User: The target is bacterial V-type ATP synthase subunit E.

Target sequence: MGETELKIALQHEGEAQIHSFWQQAEASVDTRRKEIEAELTQLRAEADGQLQAEIATLRNNLLFAIHSKVMDGRLHAEAALEERLLLLARQVLPELARDDRSALWKALCEELPTGDWTSLKVHPADKELAGRDFPSAEIDCDSTLGGGLVVTNTDSTIRIDNSLDCRLMRAWPDLLPKLLTELRKWVDE

Starting binder: ESMVEKLLSMTEEEAMEEAREIIRKEKEEMEKGGASEEERARVREEQAAILILIYVFYYVIKRR

Reply: All structures and outcomes here are computed, and none has been tested experimentally.

User: What does S2K+Y55R+V60I do to the binder?

Reply: It is predicted to weaken binding greatly, and the mutant has no reliable docked position. In the parent sequence, Ser2 only grazes the target, while helix 3 places Tyr55 against target Leu175, Lys178 and Leu179, and Val60 against Arg167 and Leu168. Arginine may be unwelcome beside leucines and a lysine, but the mutations cannot be separated.

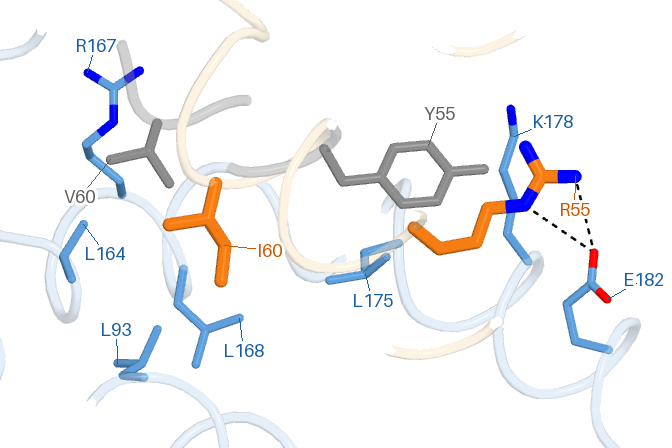
V60I and Y55R near target Arg167, Leu168, Leu175 and Lys178, with old side chains gray, new ones orange and target residues blue. Here and below, any dashes link polar atoms that lie close in one sampled model; the description keeps to bonds found in a majority of the models.

User: What about E39G+L53R?

Reply: The predicted effect is positive, so this mutant becomes the parent sequence. In helix 3, binder Leu53 touches target Val92, whereas Arg53 forms a salt bridge with Glu95. Position 39 has no lasting target contact either way, making the new charge pair the likelier explanation.

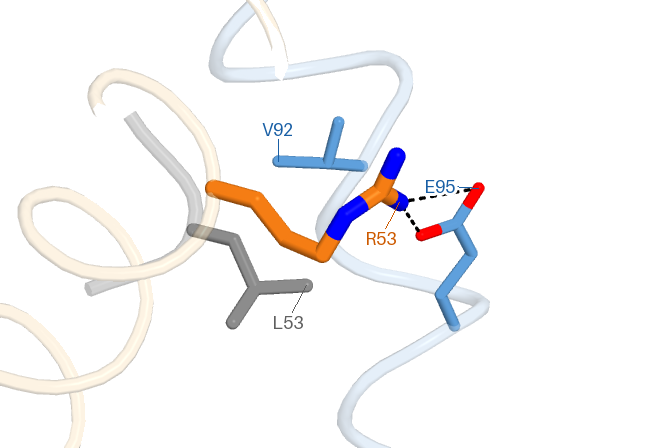
L53R with target Val92 and Glu95.

User: And I23Y+R44E+F57L?

Reply: The calculation disfavors it, and the parent sequence stays. Binder Ile23, in helix 2, rests against target Trp186, but tyrosine loses that contact, and Glu44 loses arginine's faint one. Leu57 keeps target Val92 and Leu96 but lets go of Glu95. The binder's N-terminal backbone hydrogen bonds to target Asp99 also disappear, so the cost may be spread out.

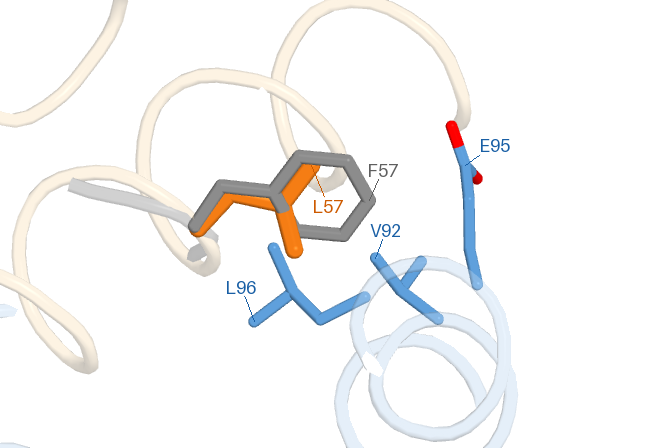
F57L beside target Val92, Glu95 and Leu96.

User: How does E5S+Y55L fare?

Reply: It is predicted to strengthen binding, and both mutations carry forward. In helix 1, binder Glu5 sits near the like-charged target Asp100; serine replaces that probable repulsion with a hydrogen bond. Leu55 gives up tyrosine's contact with target Leu175 and hydrogen bond to Glu182, yet still lies against Lys178, Leu179 and Glu182. An aromatic ring seems unnecessary there.

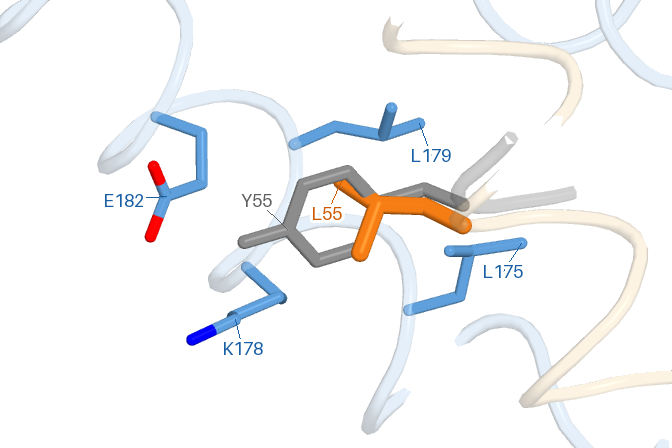
Y55L among target Leu175, Lys178, Leu179 and Glu182.

User: What happens with M3Y+L8F+A48I?

Reply: This mutant is favored by the calculation and takes over as the parent sequence. In the binder's first helix, Tyr3 keeps the backbone hydrogen bond to target Asp99 and adds contact with Leu96. Phe8 covers target Ala103 and Ala107, where leucine only brushed Ala103. In helix 3, Ile48 settles against target Leu183, which alanine hardly reached. Together, these bulkier side chains probably bury more nonpolar surface.

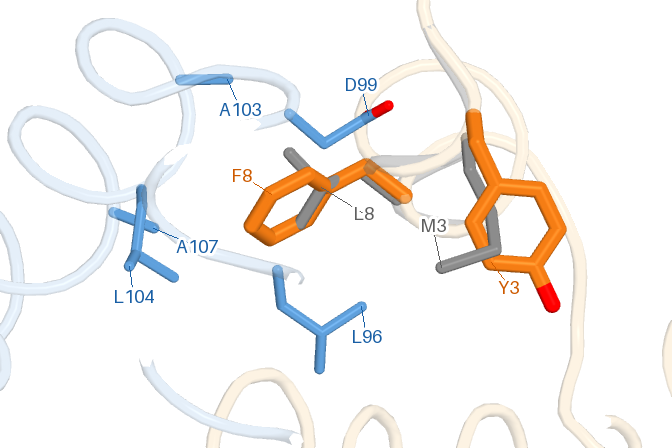
M3Y and L8F with target Leu96, Asp99, Ala103 and Ala107.

User: What does F57H+Y59Q do?

Reply: The predicted effect is strongly negative, so it is dropped. In helix 3, binder Tyr59 spans target Asp174, Leu175 and Lys178, while glutamine retains only Leu175. Position 57 skims target Leu96 with either ring. Losing the broad aromatic face at 59 is a plausible cause, although N-terminal hydrogen bonds to target Asp99 and Asp100 vanish too.

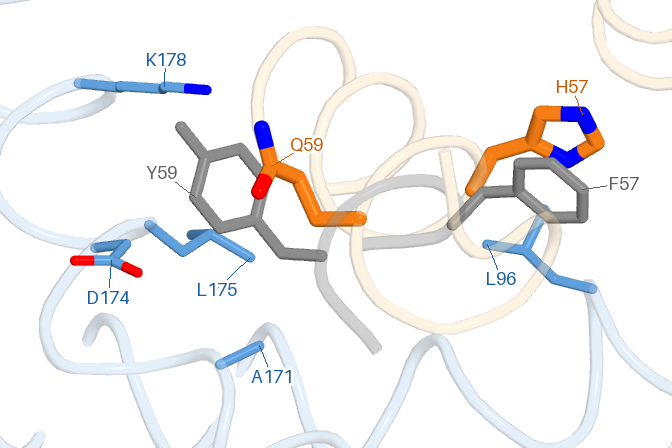
Y59Q and F57H near target Leu96, Asp174, Leu175 and Lys178.

User: And Q47M+I52L+R63S?

Reply: The calculation favors it, and it becomes the parent sequence. In helix 3, Met47 lies against target Trp186, which glutamine only grazed. Leu52 keeps isoleucine's contact with target Leu88 and adds Ala89 and Leu179, suggesting that its branching fits this hydrophobic patch better. In the binder's tail, Ser63 lightly touches target Glu111 and Arg167, where arginine had no stable contact.

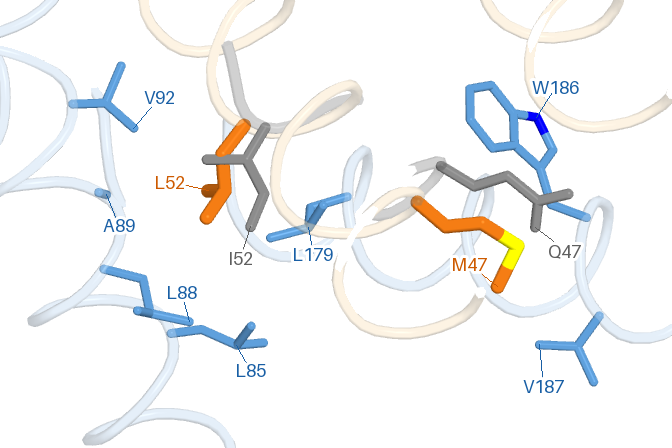
I52L and Q47M with target Leu88, Ala89, Leu179 and Trp186.

User: What about S36T+Y59F?

Reply: It is predicted to weaken binding and is not kept. Binder position 36, in a loop, stays off the target, and Phe59 meets target Asp174, Leu175 and Lys178 just as tyrosine does. The contacts do not explain the decline.

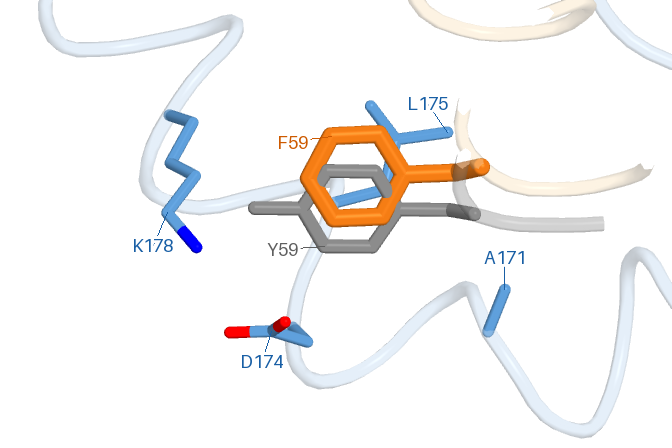
Y59F beside target Asp174, Leu175 and Lys178.

User: How does F8M+M16N+F57V turn out?

Reply: It is heavily disfavored by the calculation, leaving the parent sequence in place. Binder Met8 keeps target Ala107 but loses Ala103. In helix 2, Asn16 loses methionine's contact with target Glu182. Val57 gains firmer contact with target Leu96, but binder Tyr3 and Val4 both leave that leucine. Smaller side chains at 8 and 16 may leave the interface underfilled.

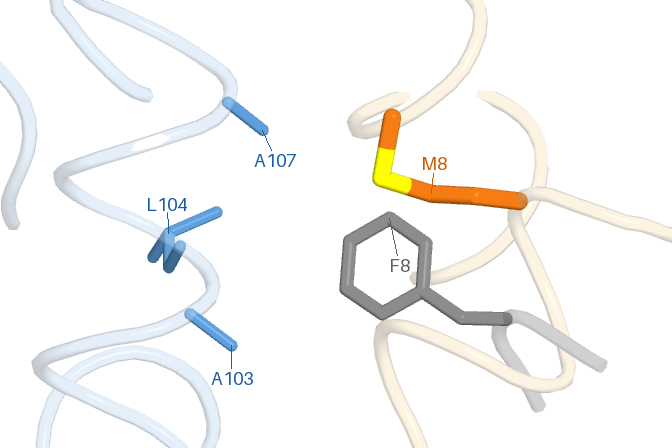
F8M with target Ala103, Leu104 and Ala107.

User: What is the result for K27R+Y59F?

Reply: The predicted effect is negative, so neither mutation is retained. In helix 2, binder Lys27 hydrogen-bonds to the backbone of target Trp186; arginine instead forms a salt bridge with Glu189. Phe59 keeps tyrosine's partners. Binder Ala19 and Leu51 lose target Trp186, and Ile48 loses Leu183, which may outweigh the new charge pair.

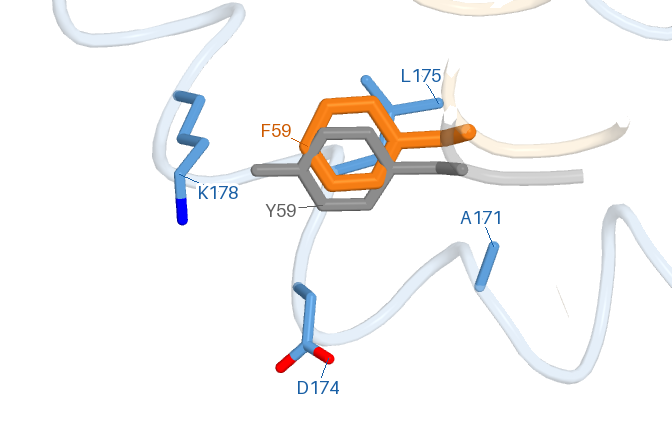
Y59F near target Ala171, Asp174, Leu175 and Lys178.

User: And Y59F+S63P?

Reply: The predicted effect is about neutral, and the parent sequence stays. Binder Phe59 preserves tyrosine's contacts, and Pro63 skims target Glu111 and Arg167 as serine does. Binder Ile48 slips off target Leu183 at no evident cost.

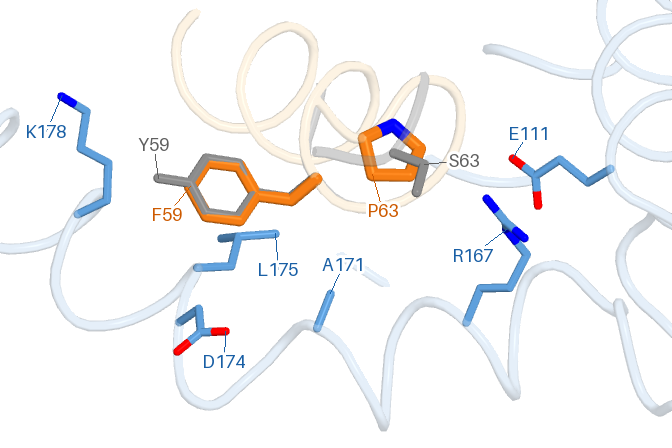
Y59F and S63P with target Glu111, Arg167, Leu175 and Lys178.

User: What does I48F+I61P do?

Reply: Binding is predicted to weaken sharply, so the mutant is set aside. Binder Phe48 keeps target Leu183 and adds Trp186. At the end of helix 3, Pro61 retains isoleucine's contact with target Leu96 and backbone hydrogen bond to Arg167, but loses Leu104. Binder Tyr3, Val4 and Phe8 also shed contacts in that region. Proline may distort the helix end, though its effect is not isolated.

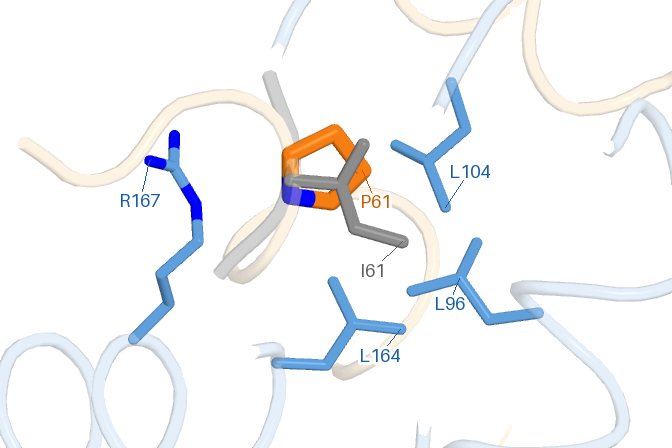
I61P among target Leu96, Leu104, Leu164 and Arg167.

User: How about K27R+V43W+Y59F?

Reply: It is favored by the calculation, and all three mutations enter the parent sequence. In helix 3, binder Val43 has no stable target contact, but tryptophan reaches target Trp186. Binder Arg27 now lies against that residue too, as does Arg24, while Phe59 keeps tyrosine's partners. Since K27R+Y59F alone is disfavored on the same parent sequence, V43W makes the difference here, probably by helping enclose the target's large ring.

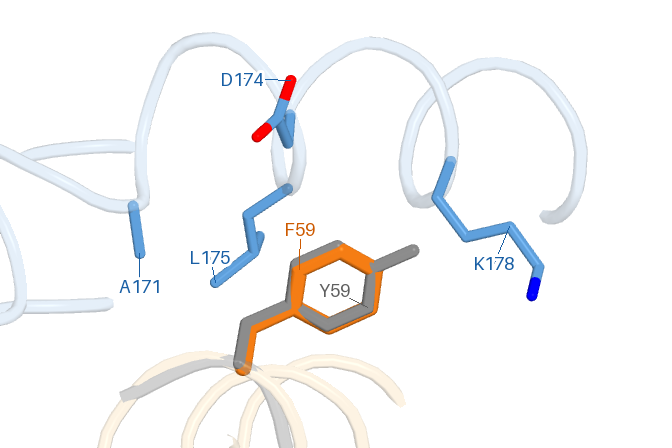
Y59F against target Asp174, Leu175 and Lys178.

User: What happens with M16L+R42E+Y58F?

Reply: Predicted binding is essentially unchanged, so it is not adopted. Binder Leu16 preserves methionine's contact with target Glu182, suggesting that another sizeable nonpolar side chain can serve. Positions 42 and 58, in helix 3, make no lasting target contact before or after.

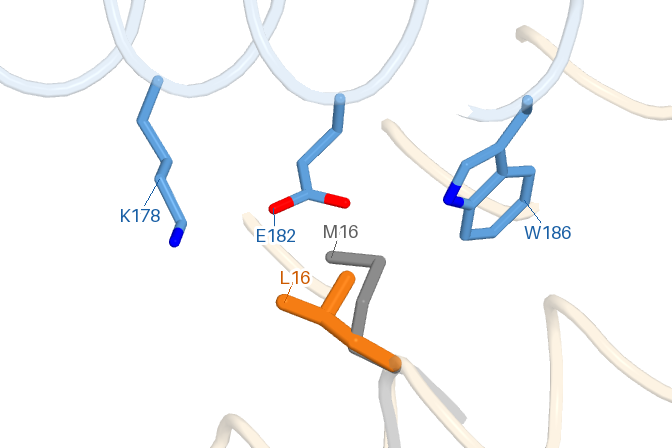
M16L near target Lys178, Glu182 and Trp186.

User: And R42E+S63P+R64Q?

Reply: The calculation is indifferent to it, and the parent sequence stands. Binder positions 42 and 64 remain off the target. Ser63 grazes target Arg167, and proline adds only a faint touch of Glu111.

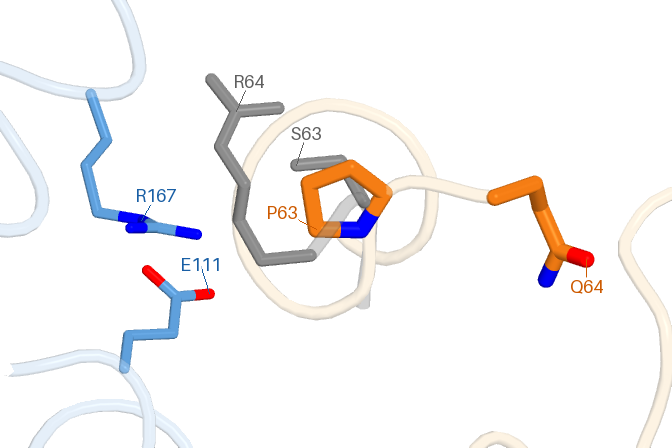
S63P and R64Q with target Glu111 and Arg167.

User: Which design is best overall, and what does this target want?

Reply: The best is the mutant that adds K27R+V43W+Y59F to the earlier retained mutations. It is predicted to bind far more strongly than the start, with a confidently modelled interface.

Final binder: ESYVSKLFSMTEEEAMEEAREIIRKEREEMEKGGASEEGRARWREEMIAILLRILVFYFVIKSR

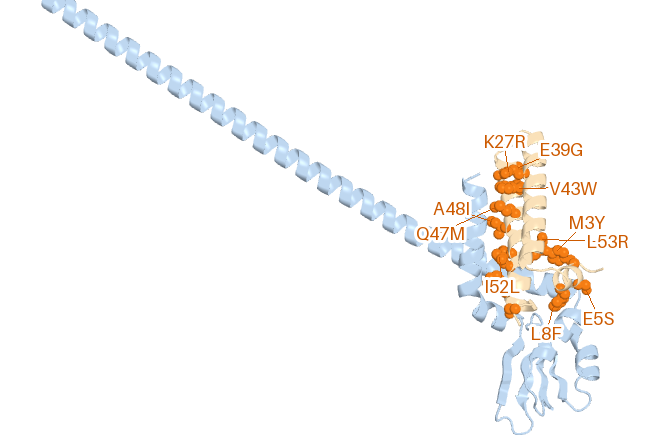
The whole final complex, with the target pale blue, the binder pale orange and side chains that differ from the start as orange spheres.

The predictions favor a mostly hydrophobic face on binder helix 3. Leu51, Leu52, Leu55 and Val56 cover target Leu88, Ala89, Val92, Leu175, Leu179 and Leu183. An aromatic ring at binder position 59 spans target Asp174, Leu175 and Lys178, while Val60 and Ile61 meet Leu168, Leu96 and Leu104.

Bulky side chains are favored at both ends of the site. Binder Tyr3, Val4 and Phe8 cover the patch around target Leu96 and Ala103, and binder Ile23, Trp43 and Met47 gather around target Trp186. Polar partners suit the target's acidic residues: binder Ser5 for Asp100, Arg53 for Glu95 and Arg20 for Glu182.

The predictions argue against an acid at binder position 5, arginine at 55, short polar residues at 16 or 59, proline at 61 and replacing Phe57, although each is judged only alongside other mutations. Binder positions 42, 58, 63 and 64 appear tolerant of the changes tried.